Biochemist: This site on a 3'-5' exonuclease mixes an acidic pocket, exposed hydrophobic side chains and scattered positive charges. How can one small protein complement all three?

The target is: MNYIILDLEATCWEDKSTRMQNEIIEIGAVKLDEQGHQIDEFCEFIKPKLNQQLSEFCKKLTTITQTDIDRADTYDVVVEAFKDWIDIDEPYLLCSWGVYDKKQFEKDCNLYGLDTDWLYYHISLKHQYADIKGLERPIGMGGALRKEGLKLEGTHHRGIDDARNIAKIFKANLTEWEV

The starting 69-residue minibinder is: QLEVLSEDELRALFRAYKAWWKARPLGDPDAPLYAEEREEFIREFRPFLRRNYAGGDSFDIEAAMAEDQ

Backbone model:
């Protein structure tokens, strides 16, 4: 079984009064073997379908540029490449910091009429981490890094860099996760 | 050239950033921030302000958090 440690970035807006559908614009992932050794990484940008012009808020938060998005393939192309990269016909487990990324994948799959069965094999590291450490409430990745004595490396709020940092927390607790 | 925001615009930005920051890990933008989360939020928001906005260092994040409770 391979562990797929992932993080997504999505379109977002400063103005909460305007409801717009968030769309994935980056998939970042790290593939680990059963011993927690890194096998490979996946990092792809995605051109959104509904709102192709990134907000200034989104660009400042993620540091993802309009050029990055304009050059990218659409979600249906990129997510198929991601499923091939996972190798979904062999044992795997999706791991993210919370359940939100699974829900975002489901929304984007539904937008494109794509199947979601491959998302069934998923755990929230955030919730399990709280249980493992006896925390009263779940905490964010940054807090968990500090509890482990680990440094946040790379650009926070880029999917690939966040996936790398989550993988450090995962490896530090490899024998504790309910997988 | 960094963007200049008024005090009211900084407060609006603080609320938008907080809502976004909370929604990513928890999915509830209106949930309160607790002890360690508050410290982690400040640790992330202050560099974001410095990087993007003139005078961001003078914005009192802790006062804004107290008002938002």
């Amino acid at each position: 079984m391979n562990y797929i440690i992932l993080d997504l970035e999505a379109t977002c807006w400063e103005d909460k009064s305007t409801r717009m559908q968030n769309e994935i614009i980056e998939i970042g992932a790290v593939k680990l073997d059963e011993q927690g050794h890194q096998i490979d990484e996946f990092c792809e940008f995605i051109k959104p379908k509904l709102n192709q012009q990134l907000s200034e808020f989104c660009k400042k938060l993620t540091t993802i540029t309009q050029t990055d998005i304009d050059r990218a393939d659409t979600y249906d192309v990129v997510v198929e490449a991601f499923k091939d990269w996972i190798d979904i016909d062999e044992p795997y487990l999706l791991c993210s910091w919370g359940v939100y990324d699974k829900k975002q994948f489901e929304k984007d799959c539904n937008l494109y009429g794509l199947d979601t069965d491959w998302l069934y094999y998923h755990i929230s590291l955030k919730h399990q981490y709280a249980d493992i450490k006896g925390l009263e409430r779940p905490i964010g990745m940054g807090g968990a890094l500090r509890k482990e004595g680990l440094k946040l490396e790379g650009t926070h709020h880029r999917g690939i860099d966040d996936a790398r940092n989550i993988a450090k927390i995962f490896k530090a607790n490899l024998t504790e996760w309910e997988v | 050239q960094l963007e200049v925001l008024s005090e009211d615009e900084l407060r609006a930005l603080f609320r938008a950033y907080k809502a976004w920051w909370k929604a990513r890990p928890l999915g509830d933008p209106d949930a309160p921030l607790y002890a360690e989360e508050r410290e982690e939020f400040i640790r992330e928001f202050r560099p974001f302000l410095r990087r993007n906005y003139a005078g961001g260092d003078s914005f009192d994040i802790e006062a804004a958090m107290a008002e938002d409770q």

Structural biologist: Every structure and outcome here is computed rather than measured, reflecting how a prediction rates each variant's interface.

Biochemist: What about glutamate in place of Tyr34 and phenylalanine in place of Glu37 on the binder?

Structural biologist: Tyr34, in a loop, rests against target Arg137; Glu37, in helix 2, has no steady partner. The pair is computed to be unfavorable, with no reliable binding pose, so the starting design remains the current lead.

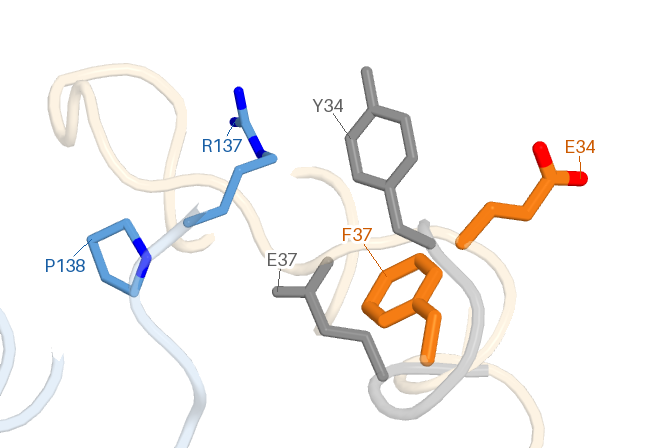
Glutamate in place of Tyr34 and phenylalanine in place of Glu37 appear near target Arg137, with old side chains gray, new ones orange and target residues blue. Only one of the repeated predictions is pictured each time, with dashes for its possible hydrogen bonds; the text follows the consensus of the predictions, so the two can differ.

Biochemist: And lysine in place of both Glu9 and Arg24, in helix 1?

Structural biologist: Binder Glu9 has no lasting contact, while Arg24 pairs with the target's acidic Asp7, Glu9 and Asp162. This design is expected to enhance affinity and becomes the current lead. Lys24 pairs with target Asp7 and Asp101 and touches Tyr100; Lys9 stays free. Lysine may suit the pocket, but neither edit is isolated.

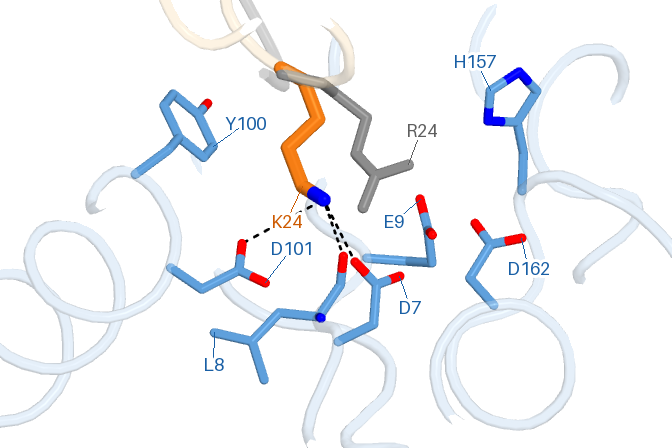
Lysine in place of Arg24 is shown with target Asp7, Tyr100 and Asp101.

Biochemist: Glycine in place of Ala23, with glutamate in place of Leu26?

Structural biologist: Ala23, late in helix 1, grazes target Tyr100, and the loop backbone at Leu26 hydrogen-bonds to target Lys126. The edits are computed to be favorable, and both stay. The binder shifts, bringing Pro25 onto target Tyr100 and Glu36 to target Arg137. The new residues make little contact themselves, so repositioning may explain the gain.

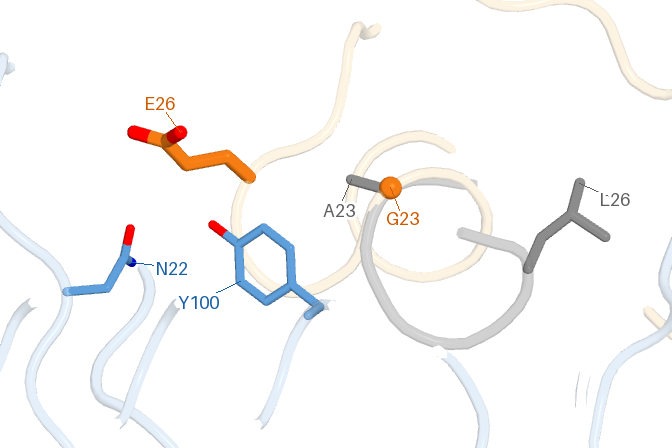
Glutamate in place of Leu26 and glycine in place of Ala23 appear near target Asn22 and Tyr100, with the old binder overlaid on the new pose.

Biochemist: How about methionine in place of Tyr17 and serine in place of Asn52?

Structural biologist: Tyr17 in helix 1 lies against target Leu61, and Asn52 in helix 2 against target Lys60. This is expected to reduce affinity sharply and is dropped. No dependable pose emerges, perhaps because both helices lose packing together.

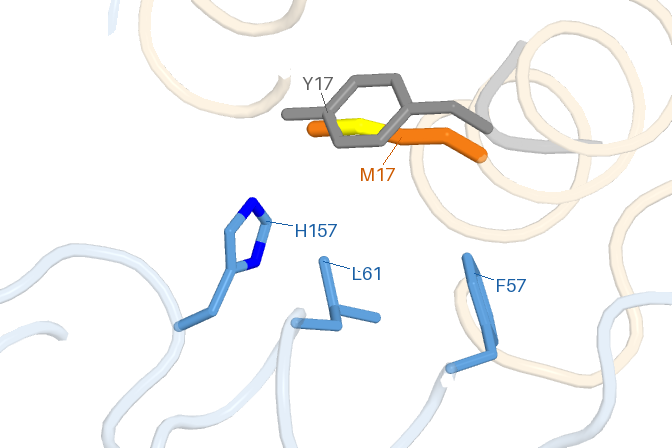
Methionine in place of Tyr17 is shown with target Phe57, Leu61 and His157.

Biochemist: What does serine in place of Ala12 do?

Structural biologist: Ala12, in helix 1, only brushes target Glu14. This single edit is computed to be favorable and joins the current lead. The new hydroxyl hydrogen-bonds to that glutamate, which also gains a salt bridge from binder Lys9 and packing from binder Leu13. That small network probably supplies the benefit.

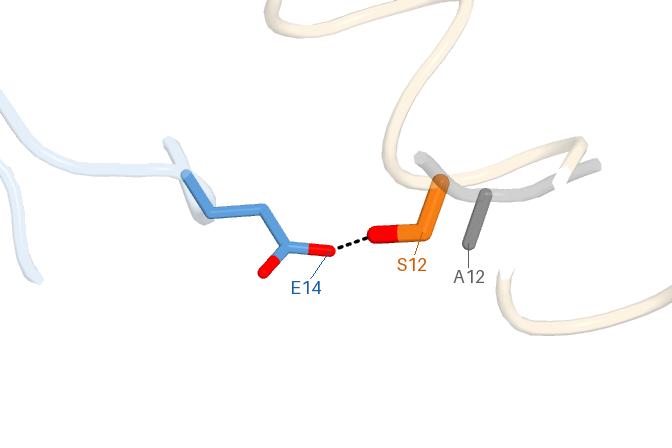
Serine in place of Ala12 is shown with target Glu14.

Biochemist: Leucine in place of Trp20, plus glutamine in place of Tyr53?

Structural biologist: Trp20, in helix 1, contacts target Leu61 and His157; the loop residue Tyr53 hydrogen-bonds and packs with target Lys60. The design is computed to be strongly unfavorable and is set aside. Its placement is uncertain. Losing two broad aromatic surfaces is a plausible cause.

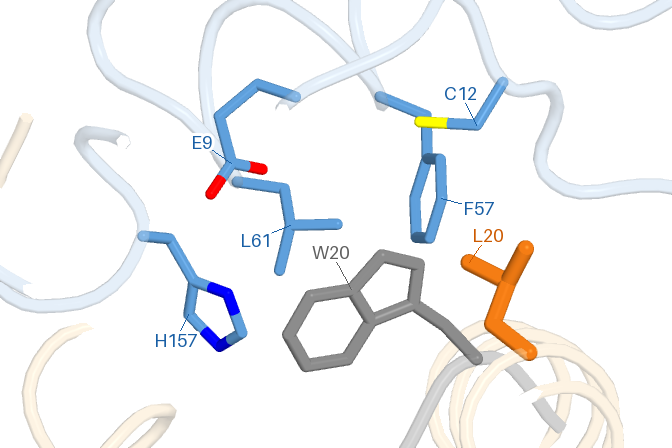
Leucine in place of Trp20 is shown with target Cys12, Phe57, Leu61 and His157.

Biochemist: And proline in place of Glu44 with valine in place of Phe48?

Structural biologist: Both sit in helix 2, where Glu44 hydrogen-bonds to target His156 and Phe48 covers target Phe57, Lys60 and Leu61. Together the edits are expected to reduce affinity greatly, and neither stays. There is no trustworthy pose. Proline could disrupt the helix, and valine offers less hydrophobic reach.

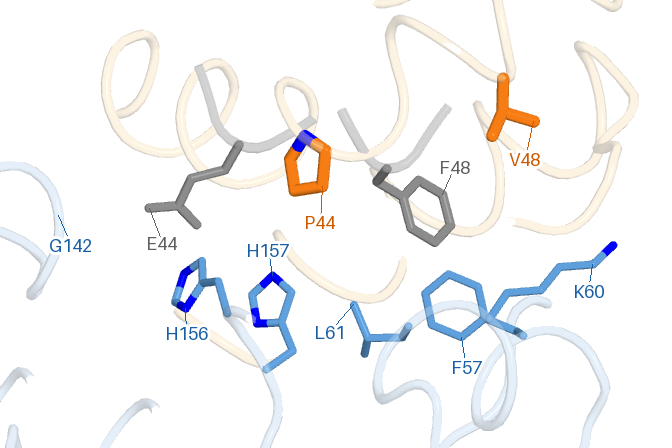
Valine in place of Phe48 and proline in place of Glu44 are overlaid on the earlier pose near target Phe57, Leu61 and His156.

Biochemist: What about alanine in place of Tyr34 alone?

Structural biologist: Tyr34 still leans on target Arg137. Removing its ring is computed to be highly unfavorable, so tyrosine stays. Alanine finds no steady partner, and the network around target Glu14 also disappears, suggesting that the ring helps position this version of the binder.

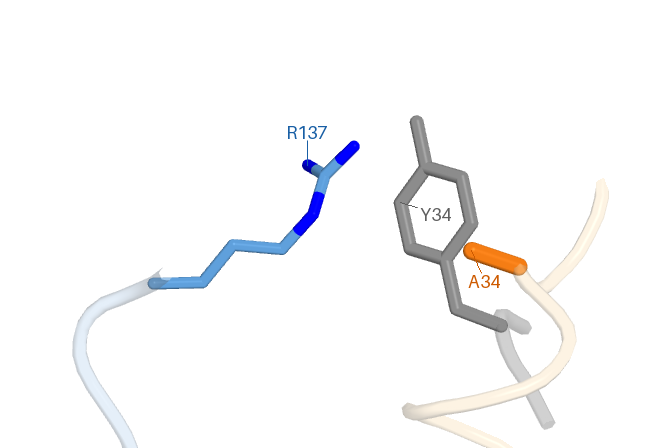
Alanine in place of Tyr34 is shown with target Arg137.

Biochemist: Glutamine in place of Lys9 and arginine in place of Ser12?

Structural biologist: Both old residues engage target Glu14. The pair is expected to reduce affinity substantially and is discarded. The pose shifts, Gln9 makes no lasting contact, Arg12 merely skims the glutamate, and binder Lys24 loses target Asp7. Moving the positive charge along the helix apparently cannot preserve the geometry.

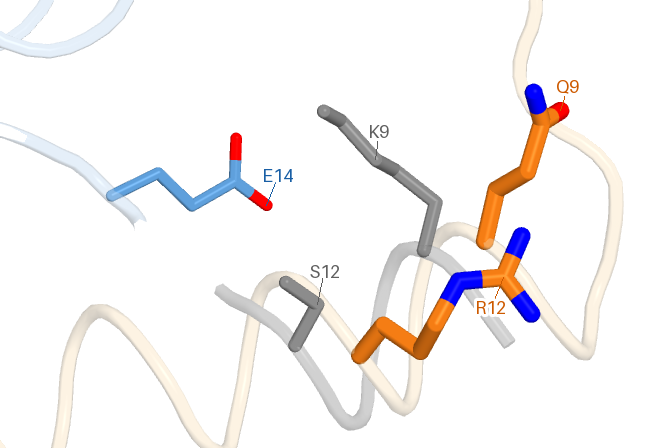
Arginine in place of Ser12 and glutamine in place of Lys9 appear with target Glu14.

Biochemist: How do glutamine in place of Glu26 and arginine in place of Tyr34 fare?

Structural biologist: In the current lead, Glu26 pairs with target Arg19 and contacts target Cys12 and the Trp13 backbone; Tyr34 meets target Arg137. The result is computed to be very unfavorable, and neither edit is kept. Gln26 only grazes target Val99 and Lys103, while Arg34 sits near target Arg137. A lost salt bridge and charge repulsion may both contribute.

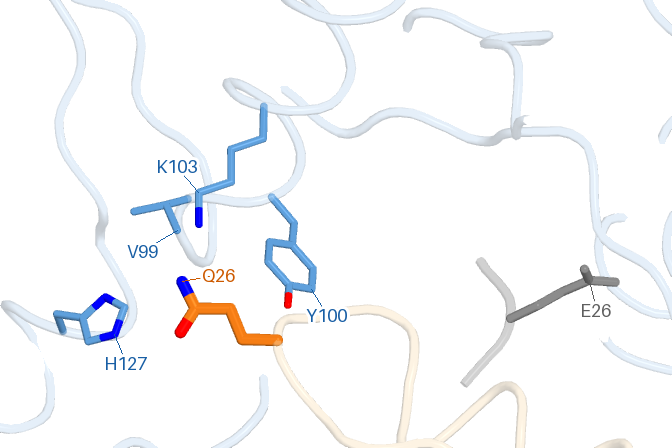
Glutamine in place of Glu26 appears near target Val99 and Lys103, with the old binder overlaid on the new pose.

Biochemist: Alanine in place of Tyr17, with glutamine in place of Glu40?

Structural biologist: Tyr17 touches target Leu61 and now hydrogen-bonds to target His157. Glu40, in helix 2, engages the target's Arg146 and Gly143 backbone. This design is expected to reduce affinity severely and is dropped. With no convincing pose, I can only suspect the missing ring, the missing charge, or both.

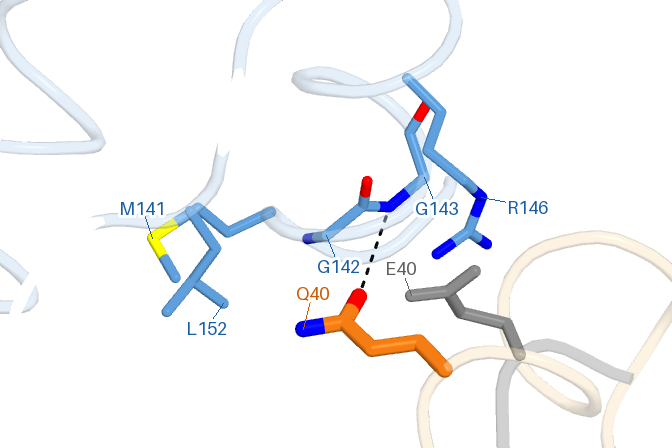
Glutamine in place of Glu40 is shown with target Gly142, Gly143 and Arg146.

Biochemist: What about glutamate in place of Gly23 and serine in place of Pro25?

Structural biologist: At the end of helix 1, Gly23 brushes target Tyr100 and Pro25 rests on target Asn22. The pair is computed to be favorable and carries forward. Glu23 lies against target Tyr100, the Ser25 backbone hydrogen-bonds to target Lys126, and binder Asp30 pairs with target Lys16. These gains seem to outweigh losses that include Ser12's bond to target Glu14.

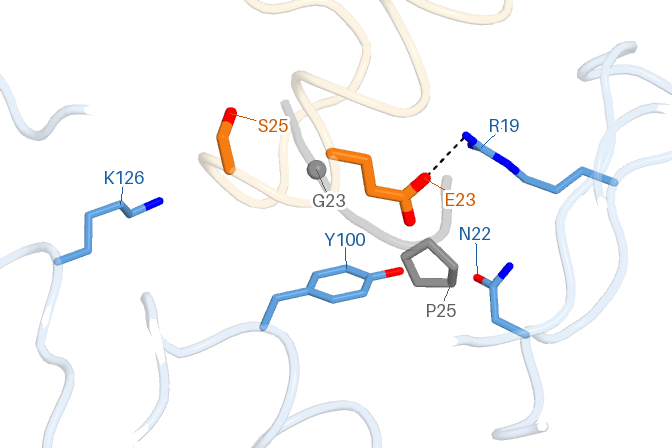
Serine in place of Pro25 and glutamate in place of Gly23 appear near target Tyr100 and Lys126, with the old binder overlaid on the new pose.

Biochemist: Asparagine in place of Gly55 and aspartate in place of Ala66?

Structural biologist: Neither Gly55, in a loop, nor Ala66, in helix 3, steadily touches the target. The edits are expected to enhance affinity and enter the current lead. The new residues also lack partners, although binder Glu26 gains hydrogen bonds to the backbone of target Val99 and Tyr100. The contacts do not explain how these edits cause that.

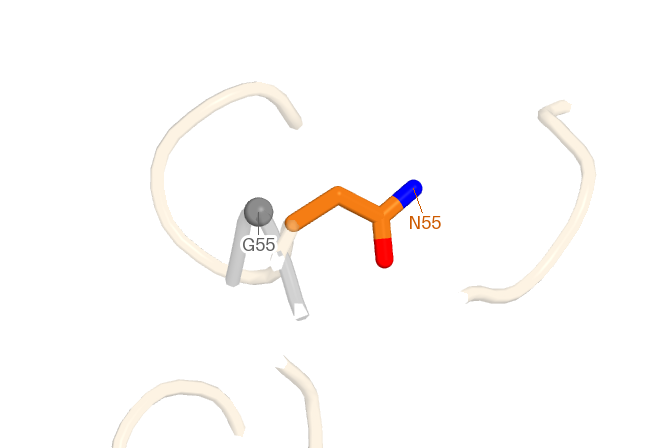
Asparagine in place of Gly55 is shown with no target residue close enough to draw.

Biochemist: And phenylalanine in place of Tyr17 with aspartate in place of Glu36?

Structural biologist: Tyr17 sits against target Leu61, and Glu36, in helix 2, pairs with target Arg137. The design is computed to be roughly neutral, so the current lead stands. Both interactions survive, suggesting that the ring and the charge matter more than the hydroxyl or the acid's length.

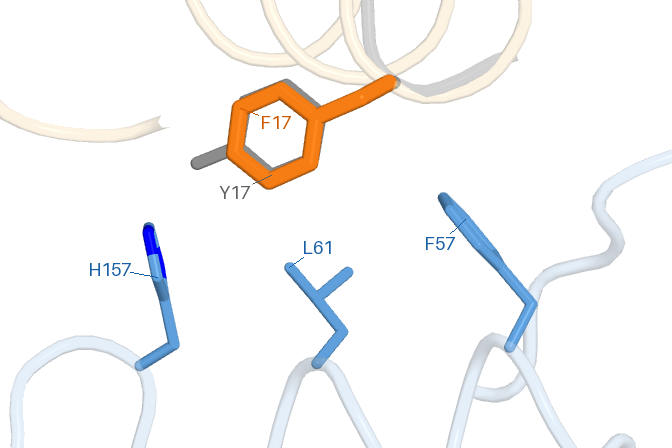
Phenylalanine in place of Tyr17 is shown with target Phe57, Leu61 and His157.

Biochemist: Glycine in place of Glu26, plus threonine in place of Asp30?

Structural biologist: These loop acids pair with target Lys126 and Lys16, respectively, and Glu26 also holds the target backbone at Val99 and Tyr100. Replacing them is expected to reduce affinity, so both acids stay. Neither newcomer keeps a steady contact, which probably accounts for the decline.

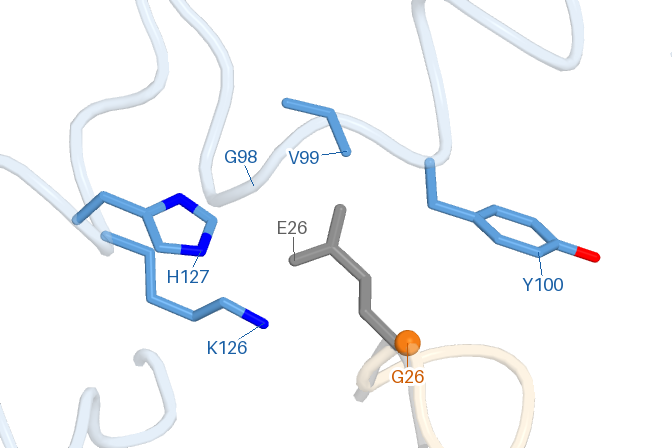
Glycine in place of Glu26 is shown with target Val99, Tyr100 and Lys126.

Biochemist: What happens with arginine in place of both Glu26 and Glu36?

Structural biologist: Those glutamates form salt bridges with target Lys126 and Arg137. Reversing their charges is computed to be strongly unfavorable, and the current lead is unchanged. Both arginines lie near target Arg137, where repulsion is likely, and binder Glu40 loses its bridge to target Arg146.

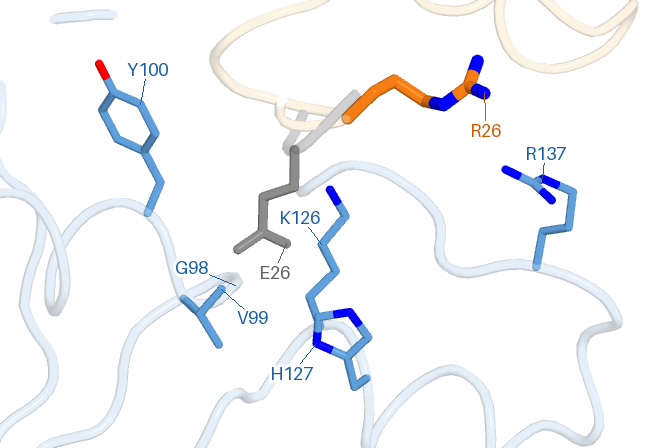
Arginine in place of Glu26 is shown with target Tyr100, Lys126 and Arg137.

Biochemist: Tyrosine in place of Leu13 and aspartate in place of Glu26?

Structural biologist: Leu13, in helix 1, meets target Phe57; Glu26 engages target Gly98 through Tyr100, and Lys126. The pair is expected to reduce affinity and is not kept. Asp26 retains the polar contacts but loses packing against target Tyr100, while Tyr13 turns to target Glu14. Poorer packing at either position could be responsible.

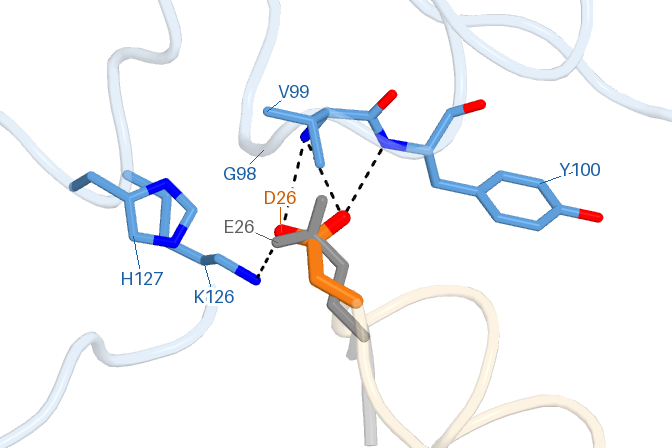
Aspartate in place of Glu26 is shown with target Gly98, Val99, Tyr100 and Lys126.

Biochemist: Which design is best overall?

Structural biologist: The one that adds Asn55 and Asp66 to the retained Lys9, Ser12, Glu23, Lys24, Ser25 and Glu26. It is computed to be far more favorable than the start, with a confidently predicted interface.

Its sequence is: QLEVLSEDKLRSLFRAYKAWWKEKSEGDPDAPLYAEEREEFIREFRPFLRRNYANGDSFDIEAAMDEDQ

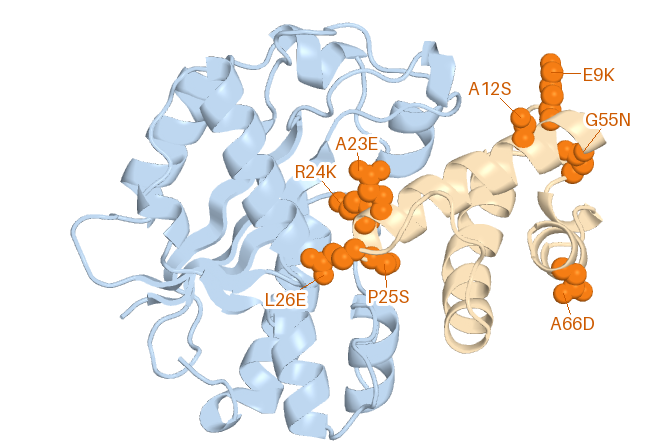
The final complex shows the target in pale blue and the binder in pale orange, with side chains that differ from the start as orange spheres.

Biochemist: So what does this target want from a binder?

Structural biologist: The predictions favor a hydrophobic face, made of binder Leu13, an aromatic ring at 17, Trp20 and Phe48, over target Phe57 and Leu61. Around it they favor acids at binder positions 23, 26, 30, 36 and 40, facing target Arg19, Lys126, Lys16, Arg137 and Arg146, respectively. Binder Glu26 also holds the target backbone, and binder Glu44 hydrogen-bonds to target His156 and His157.

Single edits support the binder's Ser12 and Tyr34, although their contacts do not persist in the final interface; most other preferences rest on paired edits and are less certain. The predictions argue against replacing the aromatic rings with smaller side chains, putting proline within helix 2, stripping the loop acids, or bringing positive charge near target Arg137.